Scientist: Which surface does this minibinder cover? The target is a pyridoxamine 5'-phosphate oxidase N-terminal domain-containing protein.

Target sequence: MPYALEDLARLIAKHNFCVLATQGLRGPHVAGVGYFARGLELYIPTSAKTVKARNVRRDPRVAVHIPVPWPLIPAPMKSIQFRGNAEILPINDASANEALEHSSFLMRRVMRRLVKNVDTEVWGENIWIQVRPTKRIETFMIGVPSTTIFRDESKALLHFEVP

The 89-residue starting binder: SDDFFFDDDDDDDDDDDDFEKLASSLIEEVKNDSSASDENIENLEKAKKSGDYAYFIFALYNYGGEAYLRRLAKSKKYGKAFRKLIKSL

Colleague: It lies across the target's strand residues Val33, Gly34 and Pro45 and a largely hydrophobic helical stretch from Phe105 to Leu114. The target's Asn16, Lys52 and Trp123 also border the site. All the structures and binding outcomes here are computed, not measured.

Scientist: Each variant makes one swap in the incumbent, the best binder so far. What does Asn62→Tyr do?

Colleague: Predicted affinity falls sharply. Asn62, in the binder's third helix, rests on the target's Val33 and hydrogen-bonds to the backbone of Gly34. The variant has no reliable pose, so its contacts are unknown, but a ring may be too bulky this close to the strand.

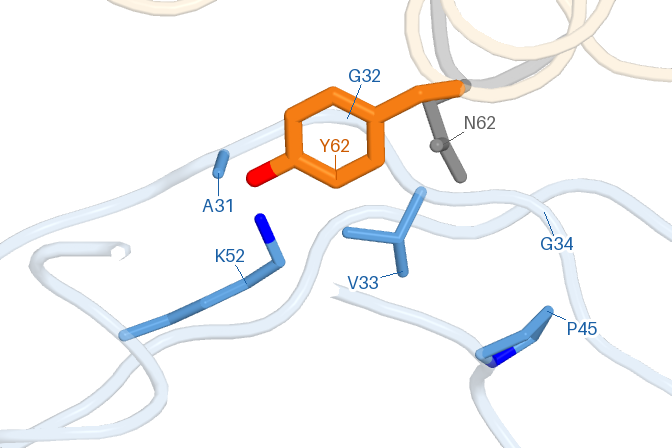
Asn62→Tyr, overlaid on the earlier pose near Val33 and Gly34, with the old side chain gray, the new one orange and target residues blue. The close-ups each come from a single predicted structure, whose polar contacts are dashed; only those that persist from model to model count as bonds in the text.

Scientist: And Lys46→Arg, in the second helix?

Colleague: Predicted binding is much weaker. Lysine lies against the target's Val122 and Trp123 and hydrogen-bonds to the Val122 backbone. Arginine keeps only the Trp123 contact, and the binder's Asp52 loses its bond to that tryptophan. The charge is unchanged, so the shape of the tip probably matters.

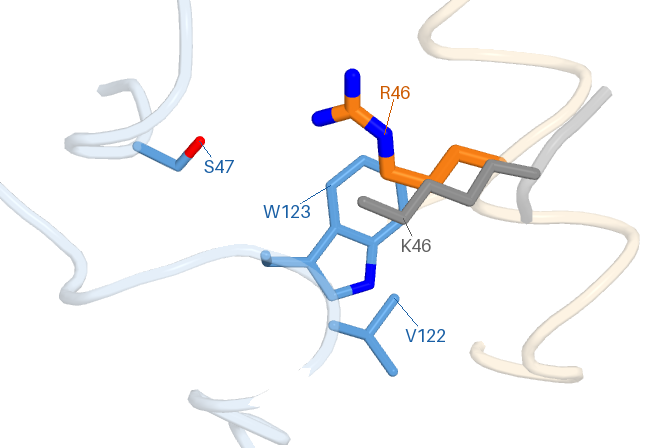
Lys46→Arg beside the target's Val122 and Trp123.

Scientist: What about Ile57→Val, in the third helix?

Colleague: Predicted affinity is essentially unchanged. Isoleucine only grazes the target's Val110, while valine settles against it. The two branched side chains seem about equally suitable, and the starting design remains the incumbent.

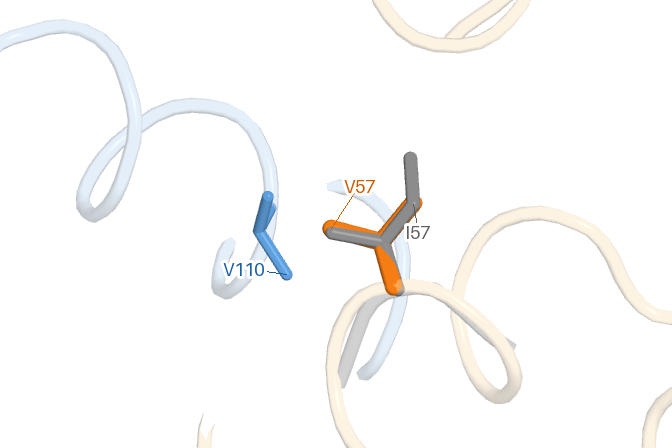
Ile57→Val next to the target's Val110.

Scientist: How does Leu69→Gly fare, in the fourth helix?

Colleague: There is a large decrease in predicted affinity. Leucine meets the target's Leu106, whereas glycine makes no lasting contact. The binder's Asp2 and Phe6 also come away from the target's Phe105. Removing the side chain likely loosens a hydrophobic cluster, and glycine may destabilize the helix too.

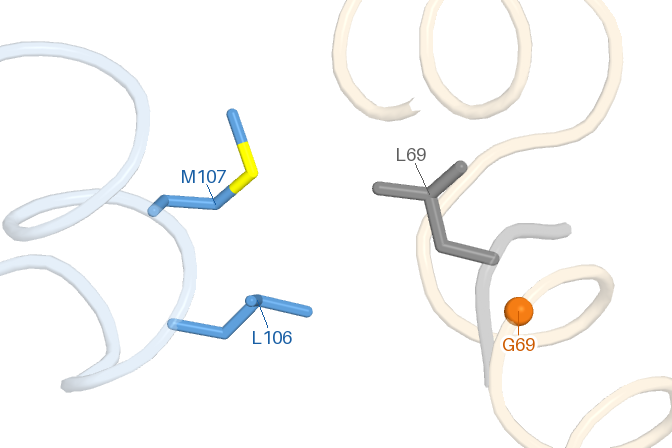
Leu69→Gly near the target's Leu106 and Met107.

Scientist: What happens with Tyr55→Arg, in the third helix?

Colleague: Predicted affinity rises, and this variant becomes the incumbent. Like tyrosine, arginine lies against the target's Leu114 and Trp123 and hydrogen-bonds to Asn126, as its long stem and polar tip allow. The binder's Ile57 gains contact with the target's Val110, and Asp52 loses its bond to Trp123. Both shifts also accompany Lys46→Arg, so the contacts don't explain the gain.

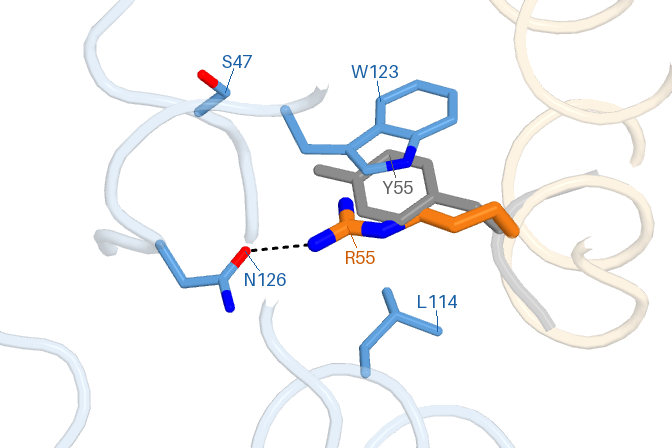
Tyr55→Arg among the target's Leu114, Trp123 and Asn126.

Scientist: With Arg55 carried forward, what does Gly65→Asp do?

Colleague: Predicted binding is weaker. This loop glycine just brushes the target's Asn16 and Phe17. Aspartate reaches Phe17, but the binder's neighboring Glu66 loses its backbone hydrogen bond to Asn16. A side chain here may push the loop out of position.

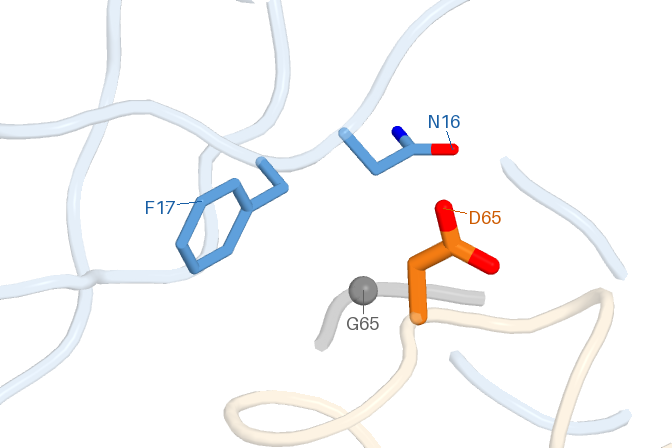
Gly65→Asp by the target's Asn16 and Phe17.

Scientist: And Gly65→Leu at the same spot?

Colleague: Predicted affinity falls steeply. Leucine adds contact with the target's Phe17 and Val33, yet the binder's Glu39 loses its salt bridge to the target's Lys52, and Lys46 lets go of Val122. The extra bulk seems to shift the binder, so a local gain costs contacts farther away.

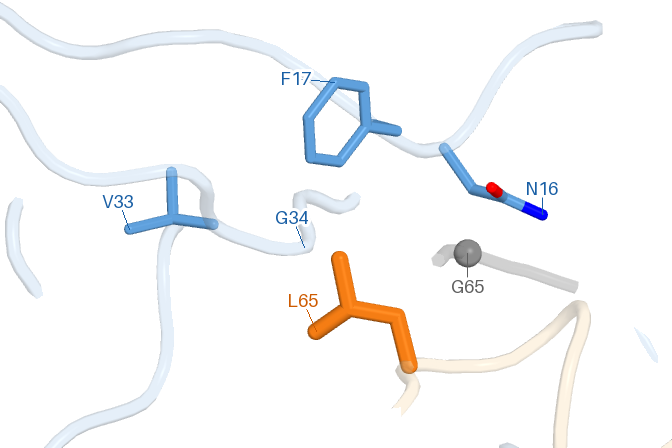
Gly65→Leu with the target's Asn16, Phe17 and Val33.

Scientist: What comes of Phe58→Leu, in the third helix?

Colleague: Predicted affinity decreases. The phenylalanine ring spans the target's Pro45, Met111 and Leu114, but leucine reaches only Leu114. It is still hydrophobic, though presumably too small to fill the space.

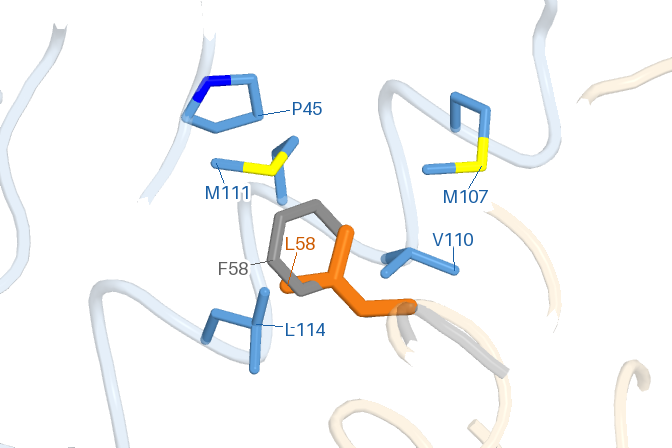
Phe58→Leu amid the target's Pro45, Met111 and Leu114.

Scientist: Next door, how about Ile57→Phe?

Colleague: Predicted binding is far weaker. In the incumbent, isoleucine sits against the target's Val110, which phenylalanine hardly reaches. The binder's Leu89 also loses its backbone bond to the target's Arg109. Since valine is tolerated, this position appears to suit a compact, branched side chain better than a ring.

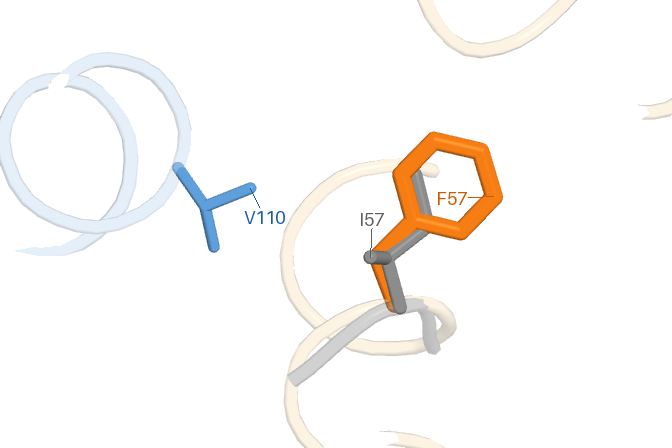
Ile57→Phe alongside the target's Val110.

Scientist: What does Leu69→Tyr give?

Colleague: A large fall in predicted affinity. Tyrosine keeps leucine's contact with the target's Leu106 and adds Met107. However, the binder's Asp2 separates from the target's Phe105, Phe5 separates from Leu106, and Tyr61 loses its bond to the Tyr35 backbone. With glycine also unfavorable, leucine's size seems to be what lets its neighbors fit.

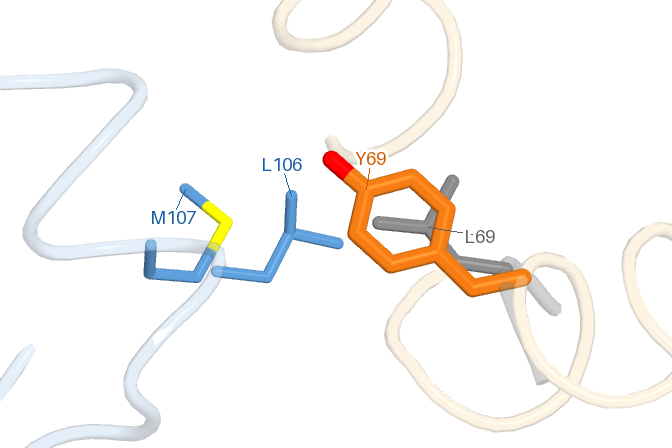
Leu69→Tyr by the target's Leu106 and Met107.

Scientist: And Phe58→Tyr?

Colleague: Predicted affinity falls. Tyrosine retains the contacts with the target's Pro45, Met111 and Leu114, and even adds a hydrogen bond to the Pro45 backbone. The contacts alone don't account for the decline, though burying a hydroxyl among hydrophobic residues may cost more than the bond repays.

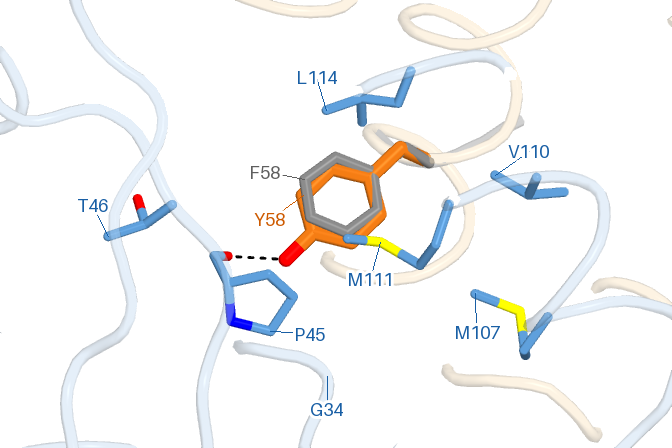
Phe58→Tyr surrounded by the target's Pro45, Met111 and Leu114.

Scientist: At the binder's C-terminus, what about Leu89→Tyr?

Colleague: Predicted affinity decreases greatly. Leucine leans on the target's Arg109, and its backbone hydrogen-bonds to both Arg109 and Arg113. Tyrosine lies against Val110 and Arg113 but makes neither bond. Accommodating the ring probably moves the chain end, with its negative charge, out of line with the arginines.

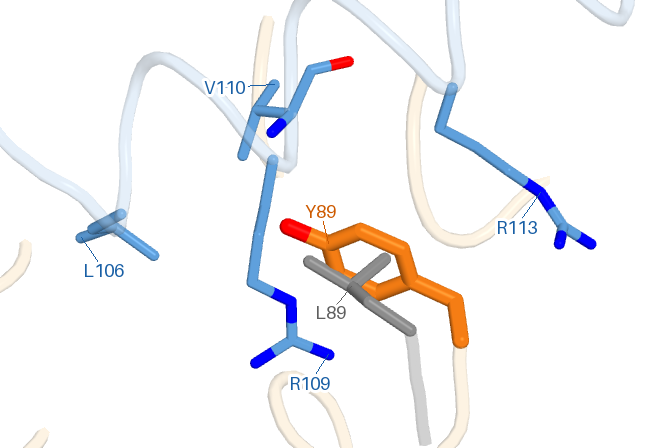
Leu89→Tyr near the target's Arg109, Val110 and Arg113.

Scientist: How does Glu39→Lys, in the second helix, turn out?

Colleague: Predicted binding is a great deal weaker. Glutamate touches the target's Thr50 and forms a salt bridge with Lys52. Lysine holds no stable contact, as expected if like charges repel. Farther off, the binder's Asp2 also loses its hold on the target's Phe105.

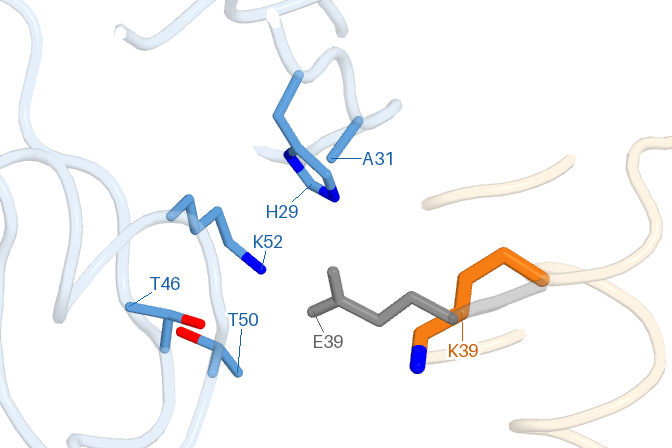
Glu39→Lys by the target's Thr50 and Lys52.

Scientist: What does Tyr61→Phe do, in the third helix?

Colleague: Predicted affinity increases, making this the new incumbent. Tyrosine lies against the target's Asn16, Gly34 and Met107 and hydrogen-bonds to the backbones of Asn16 and Tyr35. Phenylalanine gives up those bonds, keeps the packing and adds Phe36. Without a hydroxyl to strip of water and position, the ring may sit more comfortably.

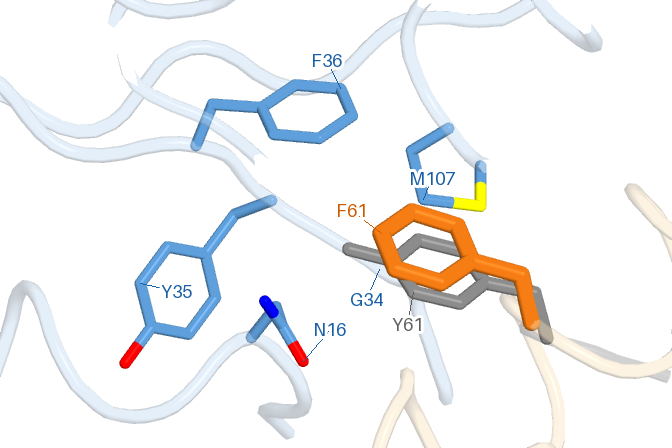
Tyr61→Phe among the target's Asn16, Gly34, Phe36 and Met107.

Scientist: With Arg55 and Phe61 both in place, what about Gly65→Asn?

Colleague: Predicted affinity falls a long way. Asparagine reaches the target's Phe17, which glycine only skims, but the binder's Asn62 loses contact with the target's Val33. Charged, hydrophobic and neutral polar replacements all fare worse, suggesting that the loop needs glycine's small size or backbone freedom.

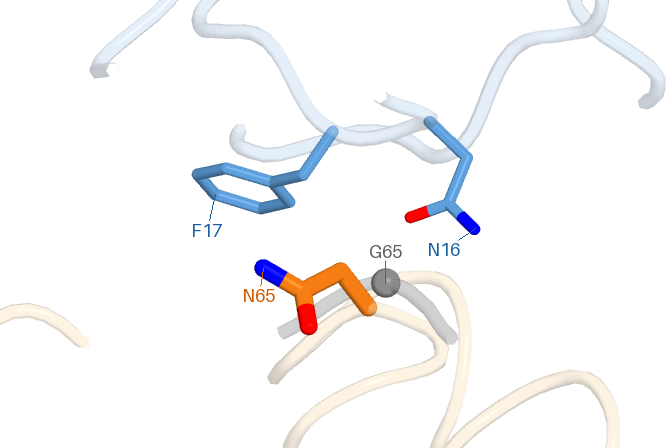
Gly65→Asn beside the target's Asn16 and Phe17.

Scientist: And Glu66→Lys, in the fourth helix?

Colleague: Predicted binding is weaker. Glutamate hydrogen-bonds to the target's Ser104 and, through its backbone, to Asn16. Lysine merely rests against Asn16. Its amine cannot accept a hydrogen bond as a carboxylate does, which may explain the loss at Ser104.

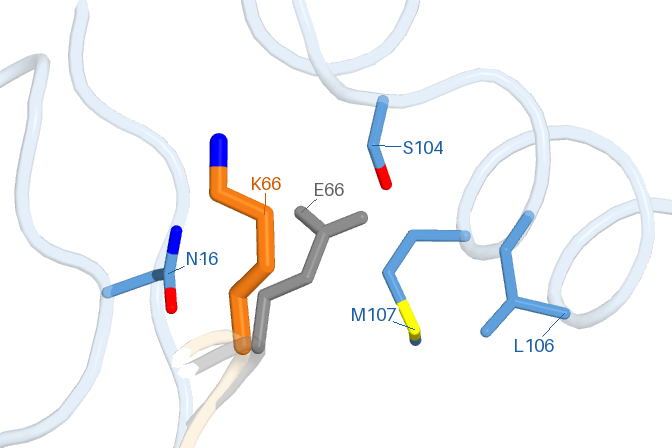
Glu66→Lys near the target's Asn16 and Ser104.

Scientist: Which design is best overall?

Colleague: The one with Tyr55→Arg + Tyr61→Phe. Its predicted binding is much stronger than the starting design's, and its interface is modelled with confidence.

Final sequence: SDDFFFDDDDDDDDDDDDFEKLASSLIEEVKNDSSASDENIENLEKAKKSGDYARFIFALFNYGGEAYLRRLAKSKKYGKAFRKLIKSL

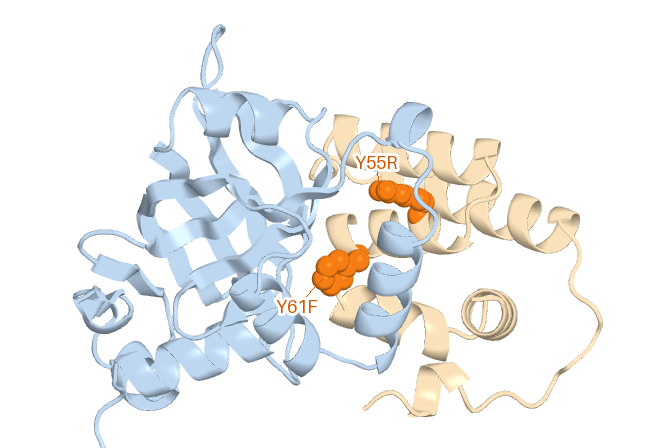
The whole final complex, with the target pale blue, the binder pale orange and the side chains that differ from the start as orange spheres.

Scientist: So what does this target want from a binder?

Colleague: The predictions favor a closely fitted hydrophobic center. That means phenylalanine at binder position 58, against the target's Pro45, Met111 and Leu114, and another at 61, against Gly34, Phe36 and Met107. They also favor leucine at 69 near the target's Leu106, and isoleucine or valine at 57 by Val110.

Around that center, they favor specific polar partners: the binder's Glu39 for the target's Lys52, Lys46 for the Val122 backbone, Arg55 for Trp123 and Asn126, Asn62 for the Gly34 backbone, and Glu66 for Asn16 and Ser104. Binder position 65 is best left as glycine, and 89 as a leucine whose backbone meets the target's Arg109 and Arg113.

They disfavor large rings at binder positions 57, 62, 69 and 89, smaller side chains at 58 and 69, ring hydroxyls at 58 and 61, arginine at 46, and lysine in place of the glutamates at 39 and 66. An added contact or hydrogen bond does not by itself make predicted binding stronger, especially when it disturbs those already in place.